# Substitutions in a minibinder against an Actinomycetes carrier domain-containing protein

The target is a carrier domain-containing protein from Actinomycetes, possibly a single domain of it.

Target sequence: MSVQNTFAGRVAATEIRALVTDILGVEVPGEGSFIGHGGDSFHAVVIVSRIEEQWGVEVEFLDVLNSTPDGLTETVNTALSGPAQQ

Starting binder sequence: SGALRRKALRLADELGRAVKDPEDKRLAREIREHLKLGELGEAVRLLRKVIRALMSVVRKYPGDPEAREYVRAVIRIIREILETIERMEAAAQ

Computed backbone of the complex, before any changes:
Amino acid sequence: MSVQNTFAGRVAATEIRALVTDILGVEVPGEGSFIGHGGDSFHAVVIVSRIEEQWGVEVEFLDVLNSTPDGLTETVNTALSGPAQQ
Amino acid sequence: SGALRRKALRLADELGRAVKDPEDKRLAREIREHLKLGELGEAVRLLRKVIRALMSVVRKYPGDPEAREYVRAVIRIIREILETIERMEAAAQ
Repeated sequence: MSVQNTFAGRVAATEIRALVTDILGVEVPGEGSFIGHGGDSFHAVVIVSRIEEQWGVEVEFLDVLNSTPDGLTETVNTALSGPAQQ
Repeated sequence: SGALRRKALRLADELGRAVKDPEDKRLAREIREHLKLGELGEAVRLLRKVIRALMSVVRKYPGDPEAREYVRAVIRIIREILETIERMEAAAQ
């Protein structure tokens, strides 16, 4: 699938924003901070688990907590395009 | 570094007291051992397993306020452990 890790399965930013909106119950714009829109550690754990179940990638709980939907989209797509990284 | 490790060990003990499921208690003990040995990557891997167990609780008991409070209490401890691990990793750089 991936050649040079530049073409892998990709998640659209709209999918991540929809997931975040569903979990938080409010719309979070792509540049909107997760915490600034009412996100907390509980919401972050739900997001981490859903990302792993839907796309098979591991993202750091703290990265989700301290992120935006656009930042999270980049994190997820970076993880999708490389081998498992730790 | 010694202070961070001691804090991480105290938090792992708190985690073990906070989780109710025997498998999660076993994971908390394993996390503690890895933290004691400085095996931070393994500790993080096991912490993710506890997080998945918490998500299963939320899914099995949607809207249950007791389940929600349980998950919030446990995840607060996990957050502190992960933040302590990040500081330990930064100090090792």

All structures and binding outcomes here are computed predictions, not experimental measurements.

## Step 1: isoleucine 51 to valine, isoleucine 78 to valine

These two binder substitutions are predicted to be a large improvement. On helix 3, Val51 keeps the contact with target Phe61. On helix 4, Val78 now meets the same ring, whereas isoleucine had no steady partner. The shorter hydrophobic side chains may fit around it better, though neither can be credited alone. Both enter the baseline.

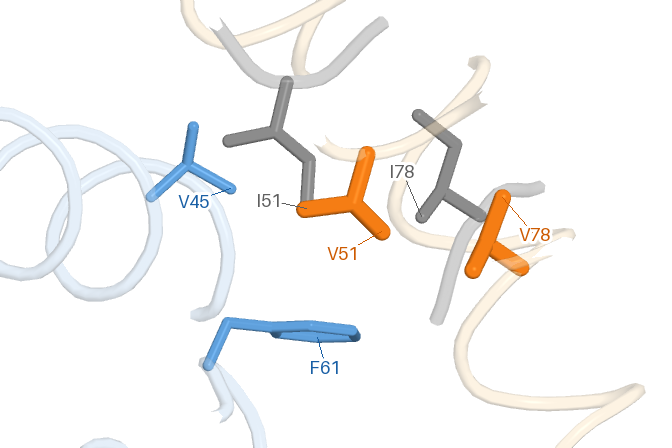
Isoleucines 51 and 78 to valine near target Val45 and Phe61, with old side chains gray, new ones orange and target residues blue. Here and below, any dashes link polar atoms that lie close in one sampled model; the text counts only contacts that most of the models share.

## Step 2: arginine 72 to aspartate, arginine 79 to asparagine

This helix 4 pair is likely a large setback, and the model cannot place the variant reliably. In the baseline, Arg72 forms a salt bridge with target Asp40 and touches target Phe42, while Arg79 lies against target Phe61 and Leu65. Shorter side chains may give up packing, but the two effects cannot be separated.

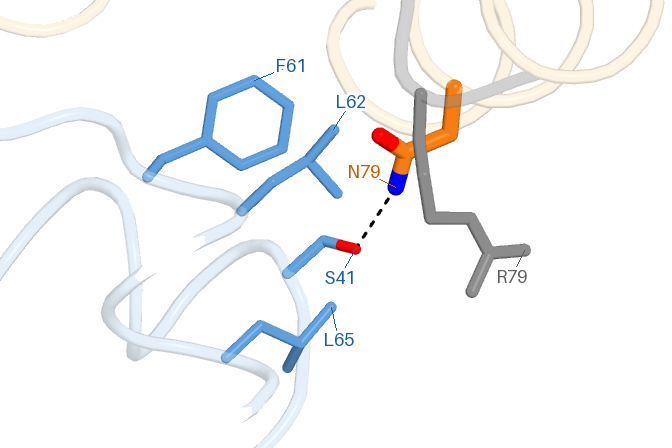
Arginine 79 to asparagine, with target Ser41, Phe61, Leu62 and Leu65.

## Step 3: arginine 68 to lysine, isoleucine 75 to threonine

According to the structural model, these helix 4 substitutions decrease binding. Lys68 retains arginine's contact with target Phe42. Thr75 still touches target Ser41 and Phe61 but loses isoleucine's contact with target Val45. Its hydroxyl may suit this largely hydrophobic spot poorly, although the lysine could also contribute.

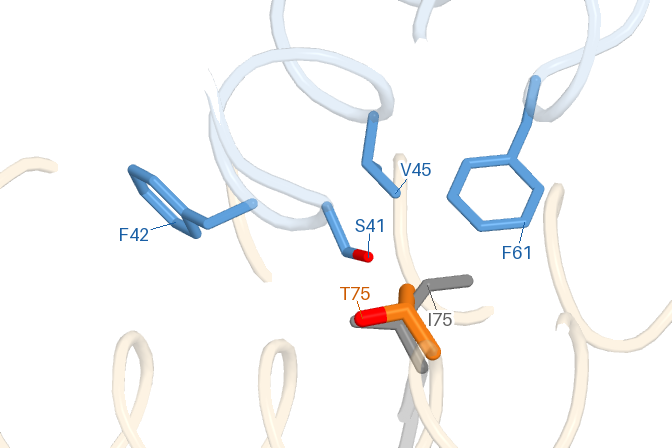
Isoleucine 75 to threonine, with target Ser41, Phe42, Val45 and Phe61.

## Step 4: valine 51 to tryptophan

Swap in Trp51 and predicted binding ends up far weaker. Val51 rests against target Phe61, whereas the variant has no dependable placement. The bulky indole probably does not fit there.

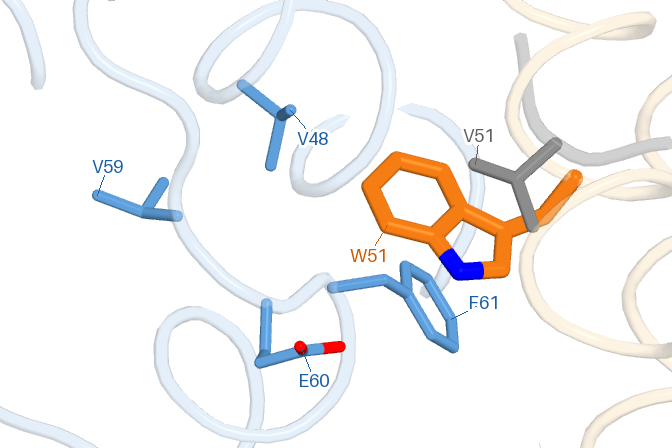
Valine 51 to tryptophan, with target Val48, Val59, Glu60 and Phe61.

## Step 5: arginine 59 to asparagine, leucine 82 to alanine

Predicted affinity for this pair is severely compromised. Arg59, on helix 3, had a hydrogen bond to target Ser49 and salt bridges to target Glu52 and Glu53. Leu82, on helix 4, covered target Phe61 and Leu62. Either shorter replacement may fall out of reach, but the modelled complex is too uncertain to tell.

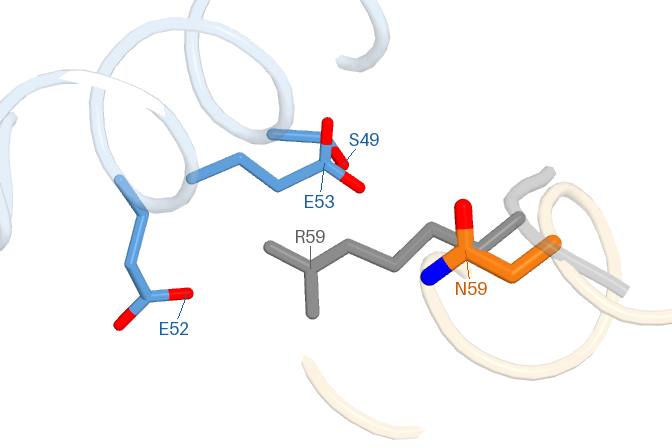
Arginine 59 to asparagine, overlaid on the baseline pose, with target Ser49, Glu52 and Glu53.

## Step 6: valine 51 to tryptophan, arginine 52 to tyrosine

The prediction for these two aromatics is a large impairment, with no trustworthy binding position. Trp51 again replaces the valine beside target Phe61, a change already damaging alone. Neutral Tyr52 also cannot reproduce arginine's salt bridges to target Glu52 and Glu58, though its added cost is unknown.

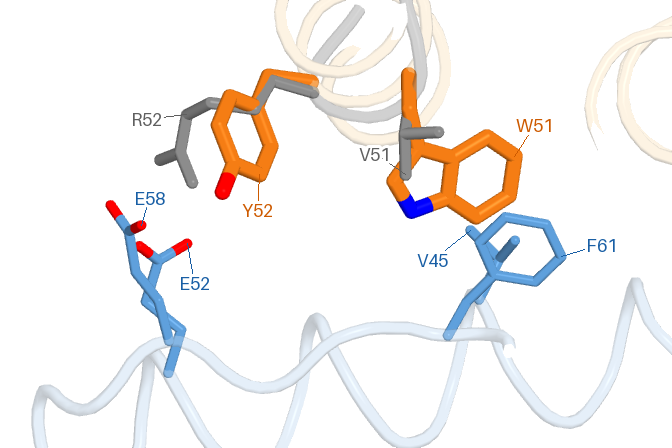
Valine 51 to tryptophan and arginine 52 to tyrosine, overlaid on the baseline pose, with target Val45, Glu52, Glu58 and Phe61.

## Step 7: arginine 68 to glutamate, valine 71 to tyrosine

This combination is likely a major setback. Both original helix 4 residues lean on target Phe42, and the variant finds no convincing fit. Tyrosine may crowd that ring, or the charge reversal may be unfavorable against this acidic target.

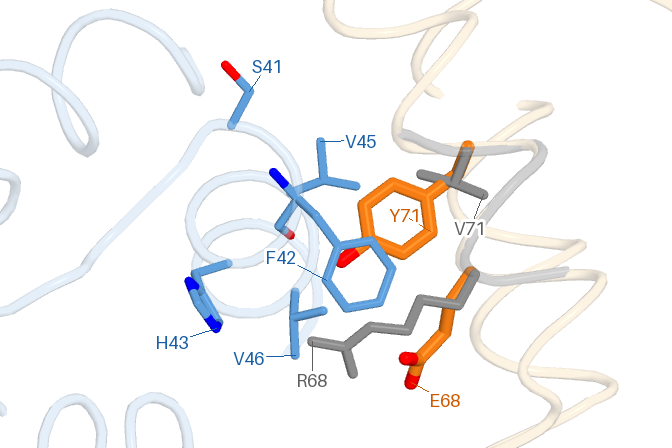
Arginine 68 to glutamate and valine 71 to tyrosine, overlaid on the baseline pose, with target Phe42, Val45 and their neighbors.

## Step 8: arginine 72 to proline

According to the model, Pro72 greatly decreases binding and leaves the binder's position uncertain. It removes the side chain that meets target Asp40 and Phe42. Proline also lacks the backbone amide hydrogen that helices rely on, so it may distort helix 4.

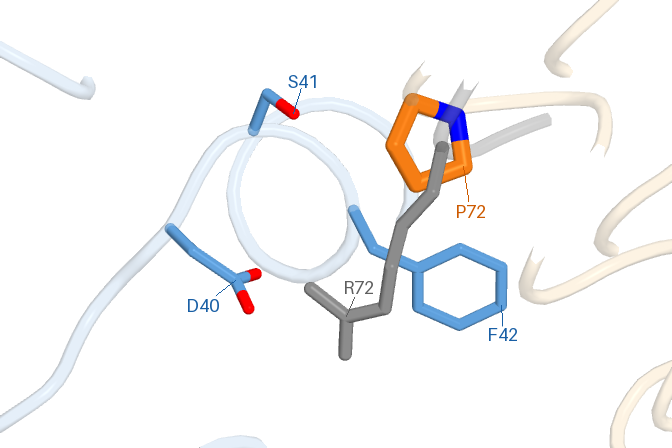
Arginine 72 to proline, with target Asp40, Ser41 and Phe42.

## Step 9: isoleucine 75 to glycine

Swap in Gly75 and the design ends up a much stronger predicted binder. Isoleucine's contacts with target Ser41, Val45 and Phe61 give way to a backbone hydrogen bond to that serine. Binder Leu54 and Val71 gain contact with target Val45, while binder Arg59 loses its salt bridge to target Glu53.

Glycine usually destabilizes a helix, but here removing the side chain plausibly lets the binder settle closer to the target. Gly75 joins the baseline.

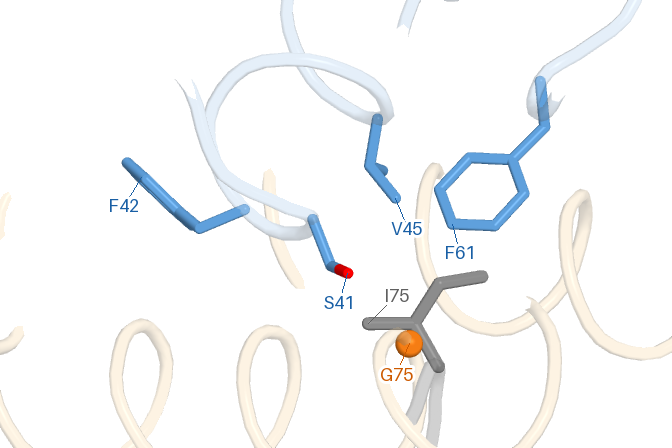
Isoleucine 75 to glycine, with target Ser41, Phe42, Val45 and Phe61.

## Step 10: arginine 72 to aspartate

Predicted affinity with Asp72 is essentially unaltered. The salt bridge to target Asp40 becomes a close approach of like charges, but the aspartate hydrogen-bonds to the backbone of target Ser41 and Phe42. Those bonds may offset the penalty. The baseline keeps Arg72.

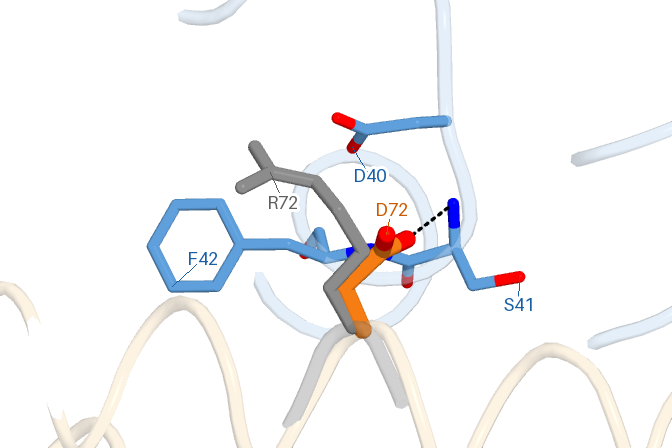
Arginine 72 to aspartate, with target Asp40, Ser41 and Phe42.

## Step 11: glycine 75 to threonine

For Thr75, the computed outcome is a large impairment. Side-chain contacts with target Ser41, Val45 and Phe61 replace glycine's backbone hydrogen bond, and binder Leu54 loses target Val45. The threonine seems to act as a spacer: a residue can touch more of the target while keeping a neighbor away.

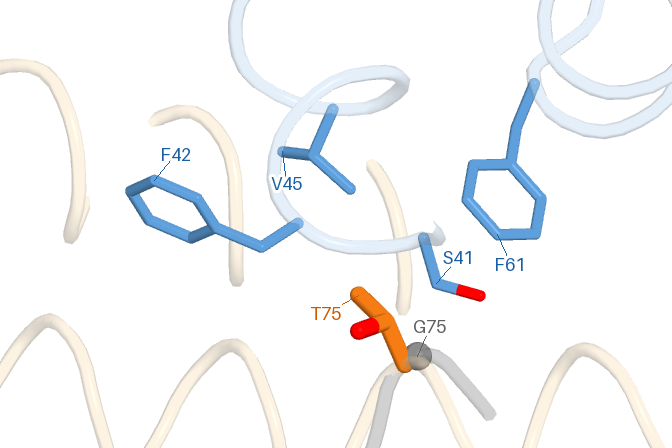
Glycine 75 to threonine, with target Ser41, Phe42, Val45 and Phe61.

## Step 12: valine 58 to leucine, arginine 72 to leucine

The two leucines are likely a large setback. On helix 3, Leu58 keeps valine's contacts with target Phe42 and Val46 and adds target Val45. Leu72 still touches target Asp40 and Phe42, but without the salt bridge or aspartate's hydrogen bonds. Crowding at 58 or lost polar bonding at 72 could be responsible.

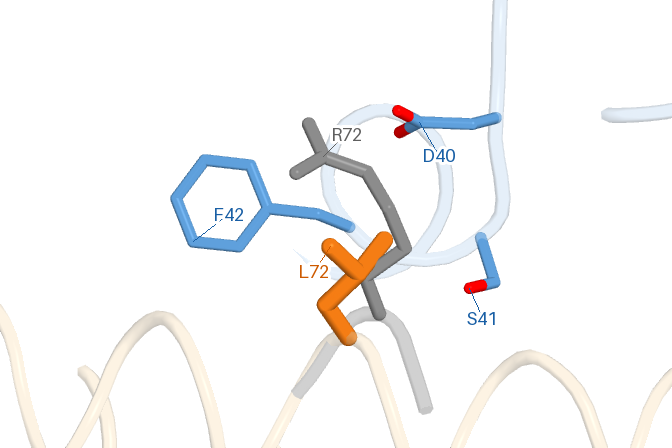
Arginine 72 to leucine, with target Asp40, Ser41 and Phe42.

## Step 13: valine 51 to alanine, valine 58 to threonine

In the model, this pair sharply decreases binding and yields no reliable complex. Alanine may be too short to reach target Phe61 as Val51 does. Threonine keeps the shape of Val58 but puts a hydroxyl where valine meets hydrophobic target Phe42 and Val46. Either could be costly.

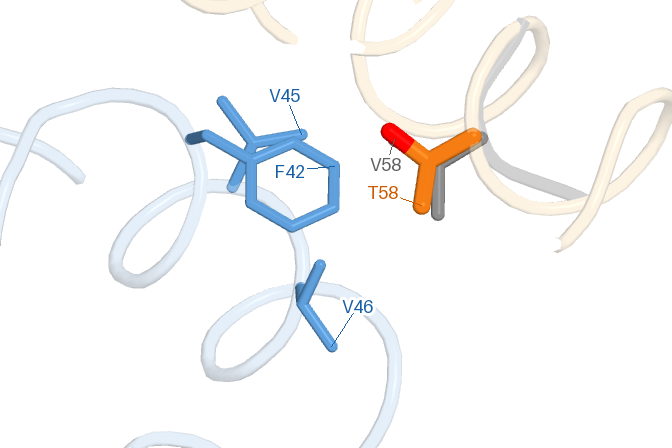
Valine 58 to threonine, overlaid on the baseline pose, with target Phe42, Val45 and Val46.

## Step 14: valine 51 to leucine, glycine 75 to asparagine

Swap in Leu51 and Asn75 and expected binding is far weaker, with the placement unresolved. Both add bulk, one beside target Phe61 and the other where the binder backbone bonds to target Ser41. Either may obstruct a close approach.

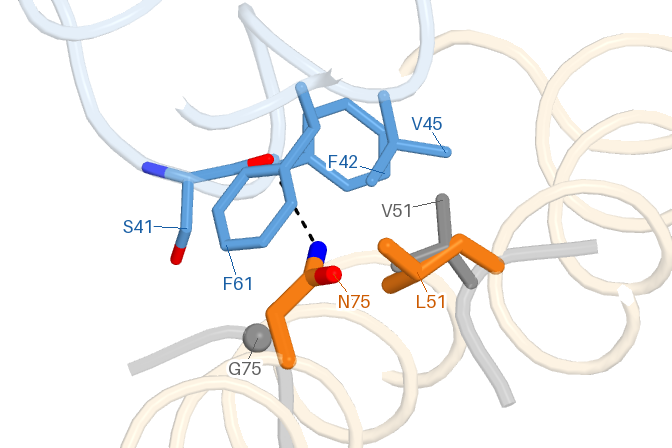
Valine 51 to leucine and glycine 75 to asparagine, with target Ser41, Phe42, Val45 and Phe61.

## Step 15: arginine 52 to isoleucine, arginine 76 to leucine

Modelled affinity for this pair is badly compromised. Ile52 loses the salt bridges to target Glu52 and Glu58 and finds no lasting partner. On helix 4, Leu76 only grazes target Ser41, where Arg76 made a backbone hydrogen bond. Binder Gly75 also loses its bond to that serine, while binder Arg72 gains one but leaves target Phe42. Lost charge pairing and a shifted helix may both contribute.

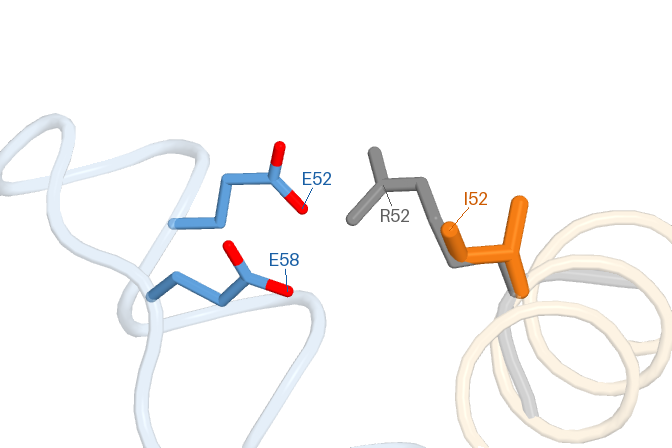
Arginine 52 to isoleucine, with target Glu52 and Glu58.

## Step 16: arginine 68 to isoleucine, glycine 75 to threonine

The forecast for this pair is a large impairment. Ile68 preserves contact with target Phe42, and Thr75 again trades the backbone bond for contacts with target Ser41, Val45 and Phe61. Binder Leu54 and Leu82 lose target Val45 and Leu62 respectively, although binder Arg59 regains its salt bridge to target Glu53. Step 11 suggests that threonine alone could explain the decline.

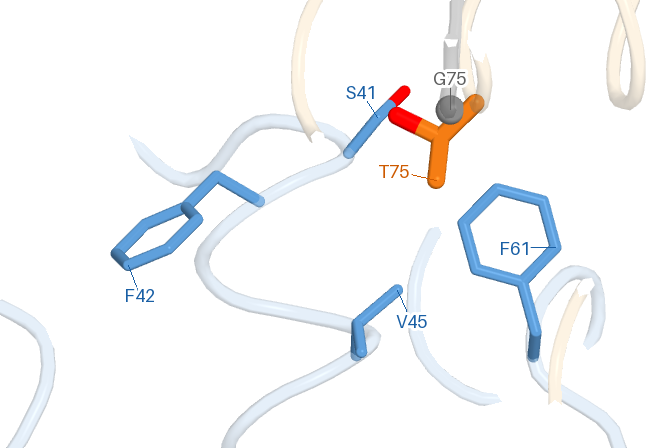
Glycine 75 to threonine, with target Ser41, Phe42, Val45 and Phe61.

## Step 17: valine 71 to methionine

Met71 is likely a severe setback, and the model cannot seat the binder with confidence. Val71 nestles against target Phe42 and Val45. Methionine is also hydrophobic, so its extra length is the more plausible problem.

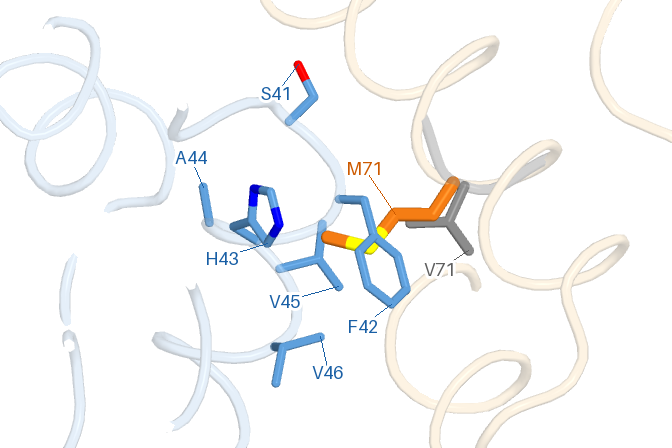
Valine 71 to methionine, overlaid on the baseline pose, with target Phe42, Val45 and their neighbors.

## Step 18: glycine 75 to glutamine

According to the model, Gln75 greatly decreases binding, and no well-defined complex emerges. A long polar side chain probably lacks room where glycine's backbone bonds to target Ser41.

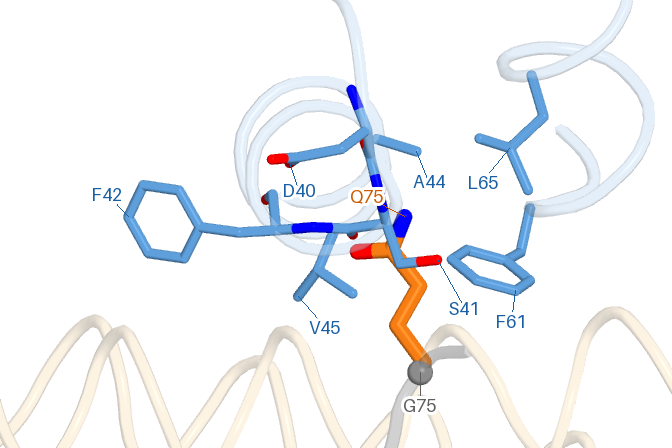
Glycine 75 to glutamine, overlaid on the baseline pose, with target residues including Ser41, Val45 and Phe61.

## The final design

The best design overall is the step 9 baseline, carrying Val51, Gly75 and Val78. It is predicted to bind far better than the start, with a confidently modelled interface.

Final sequence: SGALRRKALRLADELGRAVKDPEDKRLAREIREHLKLGELGEAVRLLRKVVRALMSVVRKYPGDPEAREYVRAVGRIVREILETIERMEAAAQ

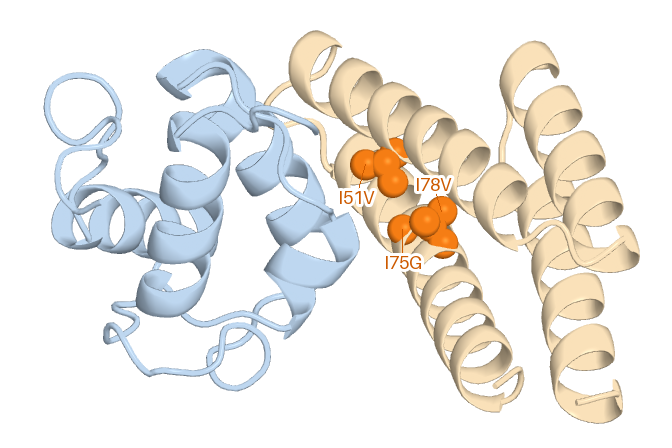
The final complex, with the target pale blue, the binder pale orange and side chains that differ from the start as orange spheres.

## What this target wants from a binder

The predictions favor a close fit of helices 3 and 4, built from compact residues. The clearest preference is glycine at 75, whose backbone bonds to target Ser41. Around it, binder valines 51 and 78 meet target Phe61, and valines 58 and 71 meet target Phe42. Binder Leu54 and Met55 cover target Val45, and binder Leu82 reaches target Leu62.

Binder Arg48 and Arg52 pair with target glutamates, though no step isolates their value. Position 72 appears to favor polar bonding near target Asp40, with arginine and aspartate faring alike in the Gly75 design.

The predictions argue against side chains at 75, bulky residues at 51 or 71, and proline at 72. Paired substitutions also suggest caution in replacing binder Val58, Arg59, Arg76, Arg79 or Leu82.